Side chain swaps in a minibinder against a DUF1904 family protein

The target is a DUF1904 family protein, shown here with this sequence: MPHLLIRGVAPEQIRTISQSLVAELASLCQCPSDYIMLECLNTTACFDGEFVPSYPFIEVNWFDRGTLVQDQAAECIDRHIRSLGIPEAEVAFRIYESSNYYSNGRKLSEPLPNEDESGAIQAVLSENERLKDELQKARKALLNNQTSSQMSSKLYDALRE

The starting design is a helical minibinder of 63 residues: LDTEADRRVARTFQEAFDFYQATGDENLQAEARIFLERNPRSYAALLADGEMRALLRAHLGIN

The two are predicted to dock like this:
């Protein structure tokens, strides 16, 4: 997922080149164009006690594709930005690591829940043993005219809510 | 796959799978996971579709 964070360029200008820029970046990265995200940042720059125009600066945040693809992407971005009549631009790259990336609270380097067959099998076996134990407790409670399983059910529901 | 959004997500994932088969680039595997988790309704619909579920298993390592 290449994320382009674009500073110092008007969003309307980026829109005019966005389809061409995304198509070429997707070709270089060998990924679908829908993986490319362009985000225009509204920034205020300060220099020597004054507010100044933000410098055109494109930060690429991505999973590393090696130096060859990186150099090609930098040239591609520079060429498209410069085509807007912008005389100067800087492009910098930051690399995501799967060990430092979280999607919906899950670390990207961790396997998906279905990937560990022995873990899934072990969870099923553990649940089976738990159910067998609860059944045996219920049988004992019925023989003794006691309903400890009914109490456990109420406590379980209360803790869940 | 009943919506245009679901069909677009399915096409994008199919394209990503084709790139992954051609290159073996593990970054495509990580990026596909991110993309699908950004589209949770479409991801659930893909898991319910037998053909797309098979592609998901092959690409993402889901059993």
């Amino acid at each position: 997922m290449p994320h382009l964070l674009i500073r110092g360029v008007a969003p309307e200008q980026i829109r005019t080149i966005s389809q061409s820029l995304v198509a070429e970046l997707a070709s270089l990265c060998q990924c679908p164009s829908d993986y490319i995200m362009l985000e225009c940042l509204n920034t205020t720059a300060c220099f020597d006690g004054e507010f100044v125009p933000s410098y055109p600066f494109i930060e690429v945040n991505w999973f590393d594709r090696g130096t060859l693809v990186q150099d090609q992407a930098a040239e591609c971005i520079d060429r498209h930005i410069r085509s807007l009549g912008i005389p100067e631009a800087e492009v910098a790259f930051r690399i995501y690591e799967s060990s430092n990336y979280y999607s919906n609270g899950r670390k990207l380097s961790e396997p998906l829940p279905n990937e560990d067959e022995s873990g899934a099998i072990q969870a099923v076996l553990s649940e089976n043993e738990r159910l067998k134990d609860e059944l045996q407790k219920a049988r004992k409670a019925l023989l003794n005219n006691q309903t400890s399983s009914q109490m456990s059910s109420k406590l379980y529901d209360a803790l869940r809510e | 796959l009943d919506t245009e959004a679901d069909r677009r997500v399915a096409r994008t994932f199919q394209e990503a799978f084709d790139f992954y088969q051609a290159t073996g680039d593990e970054n495509l595997q990580a990026e596909a996971r991110i993309f699908l988790e950004r589209n949770p309704r479409s991801y659930a619909a893909l898991l319910a579709d037998g053909e797309m579920r098979a592609l998901l298993r092959a690409h993402l390592g889901i059993n």

The site consists mostly of target loops. The binder's first helix lies along the target stretch from Q30 to Y35. Its second helix crosses target M1, F63 and R65 and reaches a loop that includes Y101, S103, R106 and L108, while its tail rests near target L112.

All the structures and outcomes here are computed, so each verdict reflects a model's assessment of the interface and none comes from a laboratory measurement. Each candidate makes one swap in the best design so far and is compared with it.

What happens when binder R38->E reverses a charge at the end of the second helix? The swap is predicted to diminish binding. The arginine hydrogen bonds to target H3 and Y101 and lies against target M37, whereas the glutamate version cannot be placed reliably on the target. A shorter, acidic side chain probably cannot replace those interactions.

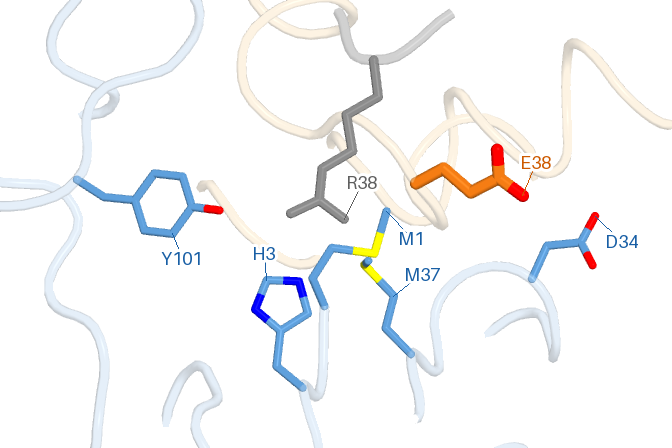
Binder R38->E laid onto the earlier pose, with the old side chain in gray, the new one in orange and target residues, including H3, M37 and Y101, in blue. Each close-up shows one of several predicted models, with close polar atoms joined by dashes; the discussion ignores those that don't recur across predictions.

How does the first helix take an aromatic ring, with T12->F? This is predicted to be harmful. Binder T12 nestles among target P32, D34 and Y35 and hydrogen bonds to D34. No convincing complex emerges with phenylalanine, which lacks the hydroxyl and may be too large for the space.

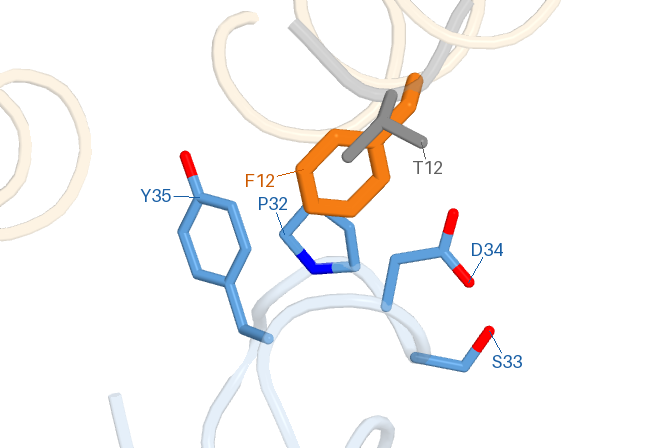
Binder T12->F on the earlier pose, beside target P32, D34 and Y35.

What about a smaller change one turn along, A16->V? It is predicted to diminish binding. The binder's alanine touches target P32 and Y35, and with valine the binding arrangement becomes uncertain. Valine branches right next to the backbone, a shape that may suit neither the helix nor this spot.

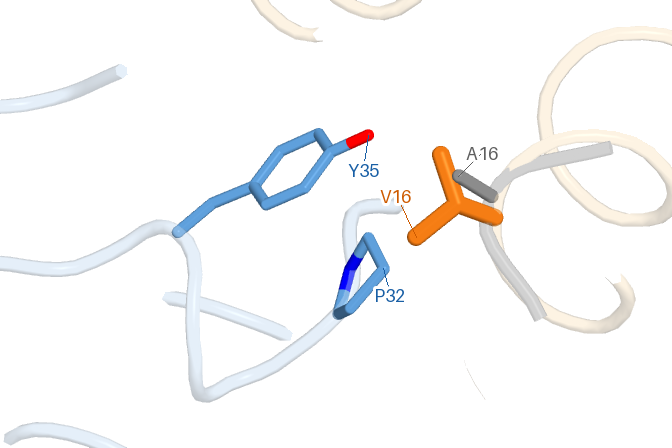
Binder A16->V on the earlier pose, with target P32 and Y35.

Can tyrosine stand in for arginine in the second helix, as R33->Y? The swap is predicted to be harmful. Binder R33 hydrogen bonds to the backbone of target L108 and E110 and leans on L108 and L112. Tyrosine removes a positive charge close to target R106, yet the candidate has no dependable placement. The backbone bonds may be worth more than any relief from repulsion.

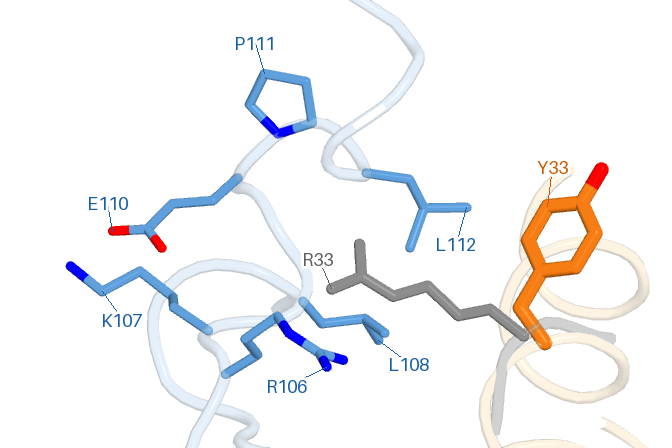
Binder R33->Y on the earlier pose, near target R106, L108, E110 and L112.

What does removing a methyl group from the same helix do, with A30->G? It is predicted to diminish binding. Binder A30 only grazes target S98 and L108, so lost contact hardly explains why the model is unsure where the glycine version sits. Glycine's tendency to loosen helices is a plausible cause.

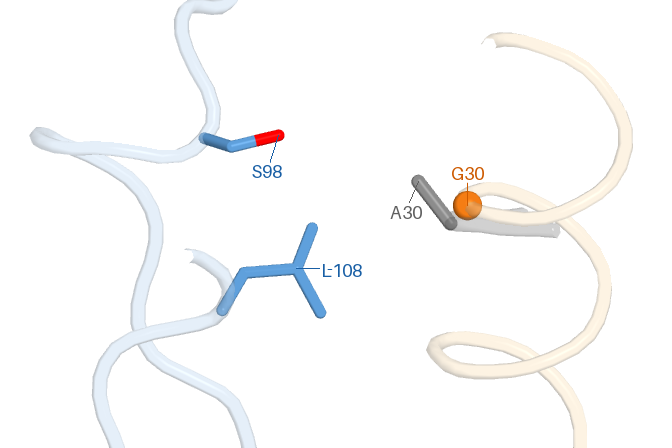
Binder A30->G on the earlier pose, with target S98 and L108.

Does the length of an acid matter late in the second helix, at E37->D? This swap is predicted to boost binding, and it is carried forward. Binder E37 has a hydrogen bond to target S103 and a salt bridge to target R106. Aspartate gives up the bridge but keeps the hydrogen bond and settles against S103. The shorter side chain may hold that bond with less freedom to lose.

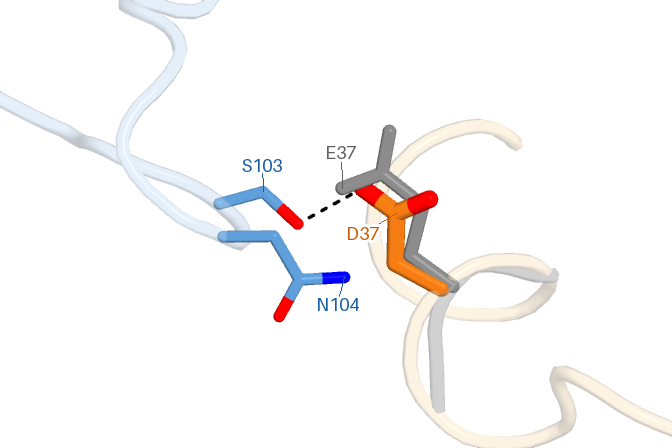
Binder E37->D near target S103 and N104, with the old binder laid onto the new pose.

What follows from P40->Y, at the start of the binder's third helix? It is predicted to diminish binding sharply. The proline has no lasting contact with the target, so contacts do not explain why the tyrosine version lacks a credible pose. Proline may help set the turn between the binder's helices.

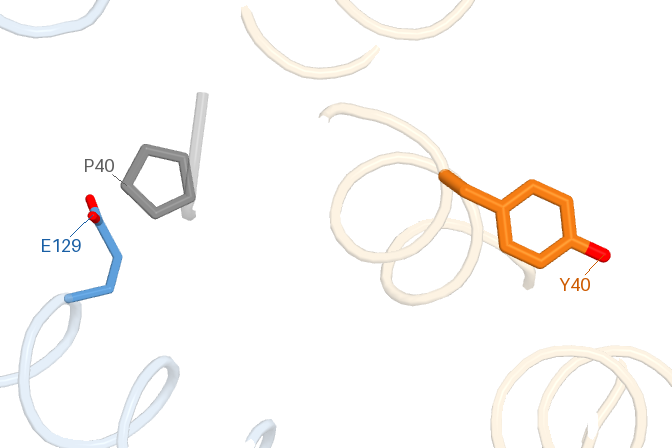
Binder P40->Y on the earlier pose, with target E129.

How does a neutral amide compare with the new aspartate, in D37->Q? It is predicted to be very harmful. Binder D37 touches and hydrogen bonds to target S103, while glutamine leaves the complex unresolved. Glutamine is about as long as the earlier glutamate, which did give a defined interface, so the missing charge probably matters as well as length.

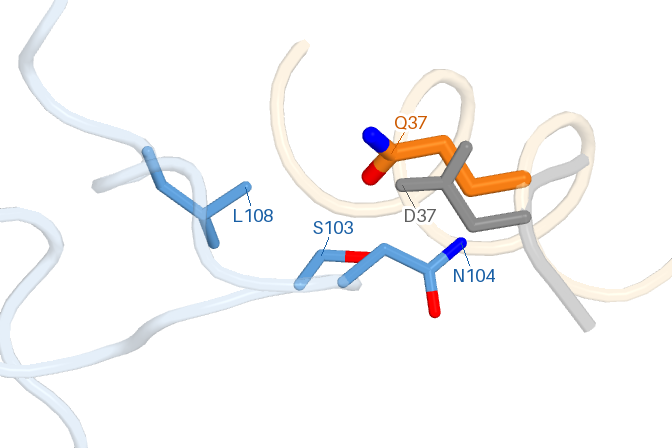
Binder D37->Q on the earlier pose, beside target S103, N104 and L108.

And an amide in the middle of the second helix, E31->Q? This is predicted to diminish binding greatly. Binder E31 sits among target M1, Y35 and F63, hydrogen bonds to the M1 backbone and forms a salt bridge with target R65. Glutamine has nearly the same shape but yields no trustworthy complex, which suggests that this site depends on the negative charge.

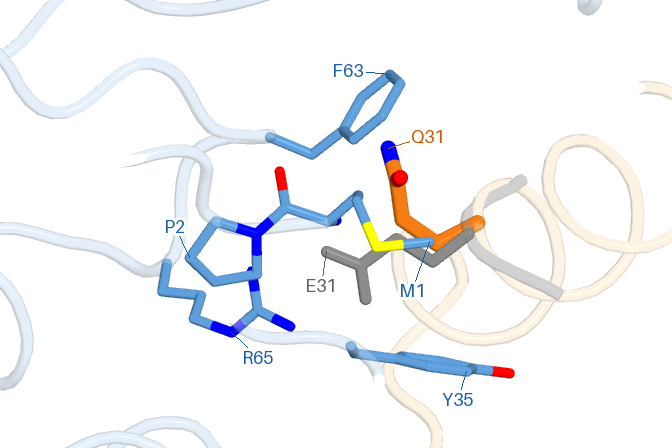
Binder E31->Q on the earlier pose, among target M1, Y35, F63 and R65.

What does N39->G do in the loop after the second helix? It is predicted to be very harmful. Binder N39 makes no consistent target contact, yet the glycine version cannot be positioned with confidence. The contacts offer no explanation, though a looser link between helices could be responsible.

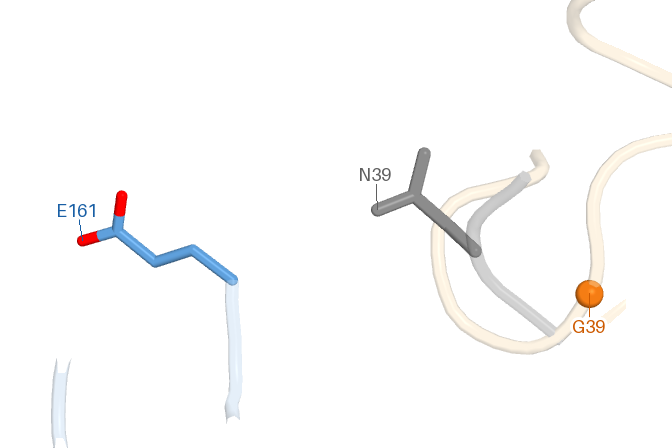
Binder N39->G on the earlier pose, with target E161.

How does a large side chain fare in the second helix at A32->Y? The swap is predicted to diminish binding severely. Binder A32 just brushes target Y35, and with tyrosine there is no clear bound arrangement. A light contact need not mean spare room, and the ring may crowd either the target or the binder's own helices.

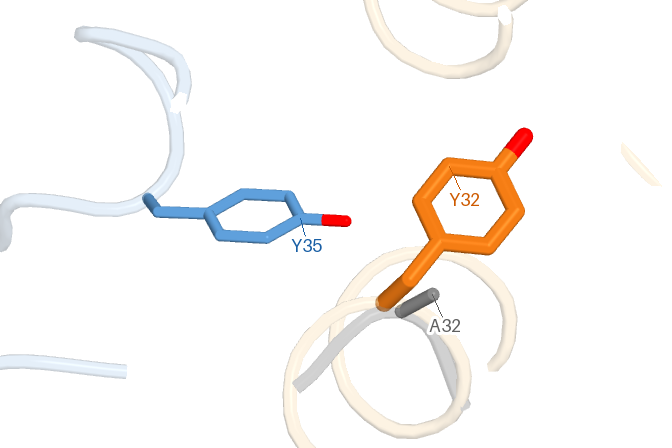
Binder A32->Y on the earlier pose, next to target Y35.

What comes of adding a hydroxyl in the first helix, with F17->Y? It is predicted to be helpful, and Y17 joins D37 in the best design so far. Neither ring makes a persistent contact with the target, so the contacts leave the gain unexplained. An effect on the binder's own fold is possible.

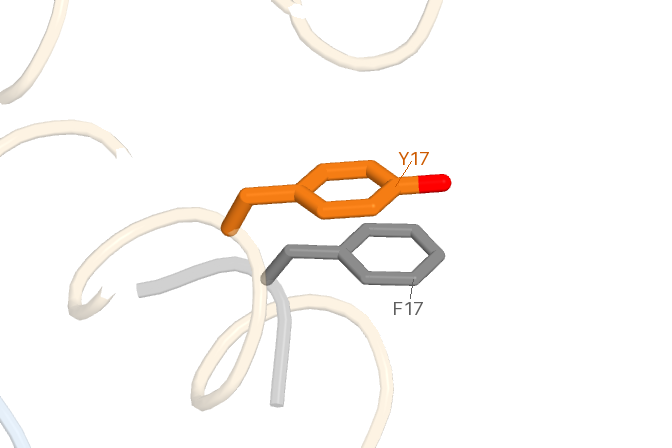
Binder F17->Y, with no target residue close enough to be drawn.

What if position 30 in the second helix grows, through A30->L? This is predicted to boost binding, and the leucine is kept. In the best design so far, binder A30 rests against target F63. Leucine retains that contact and also reaches target S98 and L108. With glycine below alanine and leucine above it, the position seems to reward a helix-friendly side chain that fills this largely hydrophobic patch.

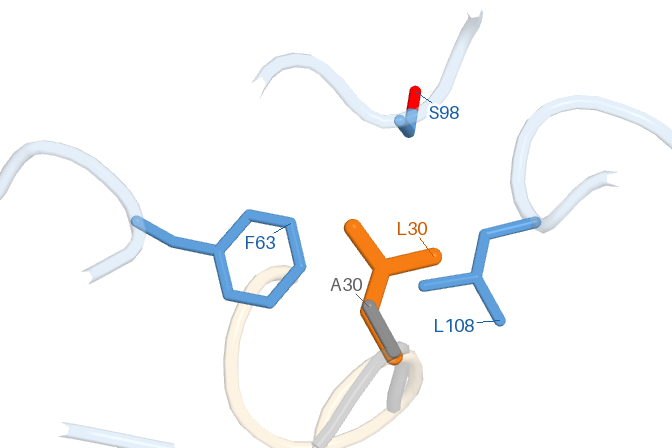
Binder A30->L with target F63, S98 and L108.

How does an acid behave in the first helix, as A16->D? It is predicted to be harmless, with no clear gain, so alanine stays. Aspartate keeps the contacts with target P32 and Y35 and adds a hydrogen bond to Y35, perhaps offset by the cost of partly burying a charge. Valine's result may therefore reflect shape more than size, although that swap was made in an earlier design.

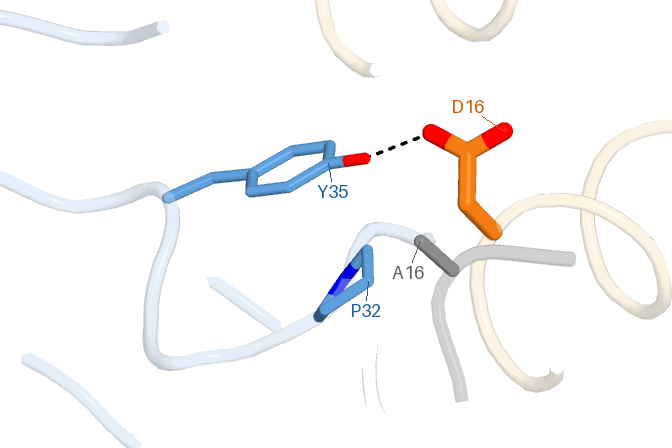
Binder A16->D with target P32 and Y35.

Would a hydrophobic ring serve at the end of the second helix, with R38->F? It is predicted to be very harmful. By this stage binder R38 only lies against target M37, a contact phenylalanine might seem able to make, but the candidate has no reliable pose. Since glutamate also fares poorly, arginine's flexible reach and positive charge may both count.

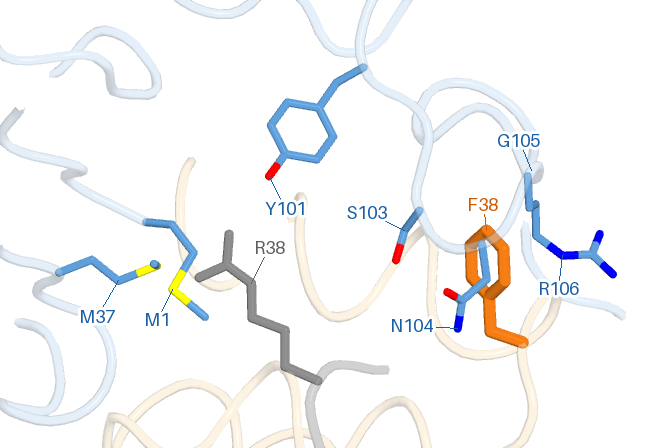
Binder R38->F on the earlier pose, near target M1, M37, Y101 and S103.

What about opening the third helix with an acid, P40->E? This is predicted to diminish binding steeply. Binder P40 still has no regular partner on the target, and the glutamate version's placement is uncertain. Two very different replacements now give the same result, which points toward a role for proline's constrained backbone.

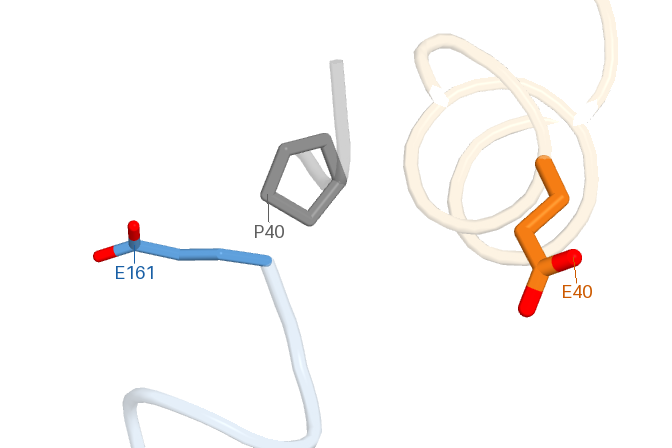
Binder P40->E on the earlier pose, with target E161.

What happens when R33->G removes a side chain from the second helix altogether? The swap is predicted to be highly harmful. Glycine cannot supply the arginine's hydrogen bonds to the backbone of target L108 and E110, or its contacts with L108 and L112, and the model settles on no convincing complex. Together with the tyrosine result, this suggests a specific need for a long hydrogen bond donor.

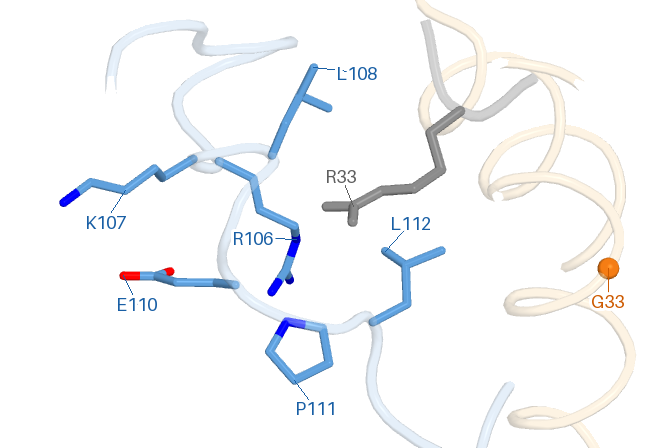
Binder R33->G on the earlier pose, beside target L108, E110 and L112.

Does reversing a charge in the third helix matter, with R41->E? It is predicted to leave binding about the same and is not carried forward. Neither side chain engages the target consistently. Elsewhere, binder F35 picks up a contact with target D34, to no evident benefit.

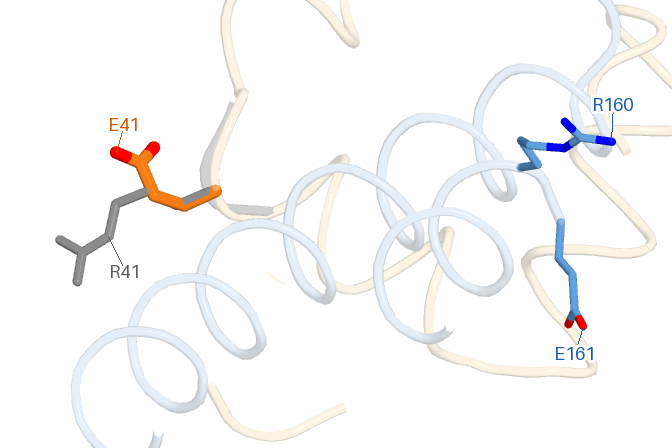
Binder R41->E with target R160 and E161.

How does a branched hydrophobic residue do in the second helix, as D37->I? It is predicted to diminish binding, so aspartate stays. Isoleucine touches target S103 and L112 but loses the hydrogen bond to S103, and binder N63 loses its contact with target E115. The added packing apparently does not repay those losses.

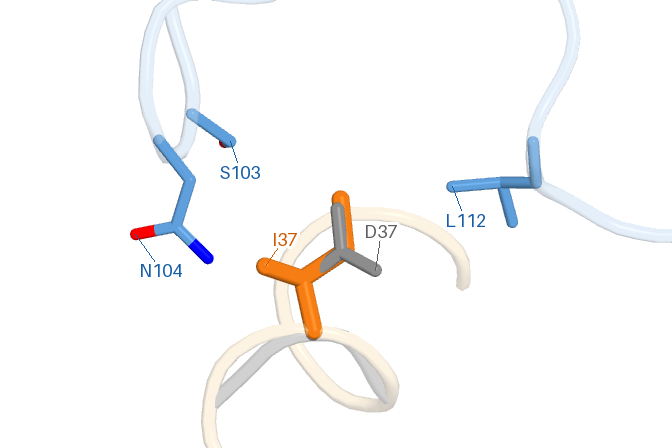
Binder D37->I near target S103, N104 and L112, with the old binder laid onto the new pose.

The best design overall carries F17->Y/A30->L/E37->D. Its interface is modelled with confidence, and it is predicted to bind far better than the starting design.

Its sequence is: LDTEADRRVARTFQEAYDFYQATGDENLQLEARIFLDRNPRSYAALLADGEMRALLRAHLGIN

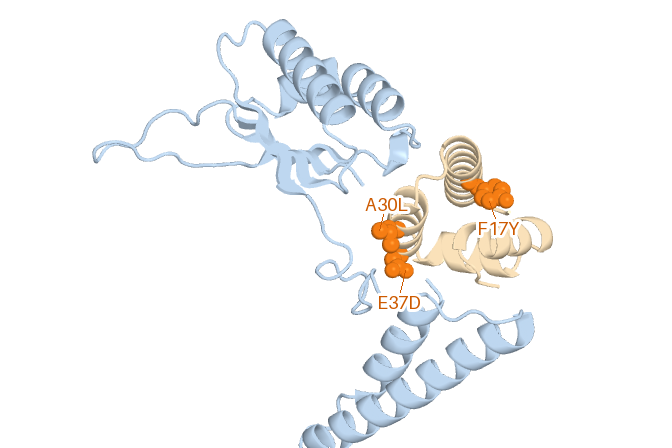
The whole final complex, with the target in pale blue, the binder in pale orange and the side chains of F17->Y/A30->L/E37->D as orange spheres.

The predictions favor a binder whose second helix combines hydrophobic packing with well-placed charges. They favor glutamate at binder position 31, facing target M1 and R65, and leucine at 30, against target F63, S98 and L108. They also prefer arginine at binder position 33 for the backbone of target L108 and E110, a short acid at 37 for target S103, and arginine at 38 beside target M37. Binder I34 and F35 add packing around target M1, although no swap tests them.

On the first helix, the predictions favor a small hydrogen bonding residue at binder position 12, facing target D34, and accept alanine or aspartate at 16. Binder R8 and F19, also untested, flank these with a salt bridge to target D34 and packing along target Q30 to P32. Away from direct contact, tyrosine is preferred at binder position 17, and N39 and P40 are best retained. What the predictions disfavor in the binder is an aromatic ring at 12 or 32, valine at 16, glycine in the second helix or the loop after it, and loss of the acids at 31 and 37 or the arginines at 33 and 38.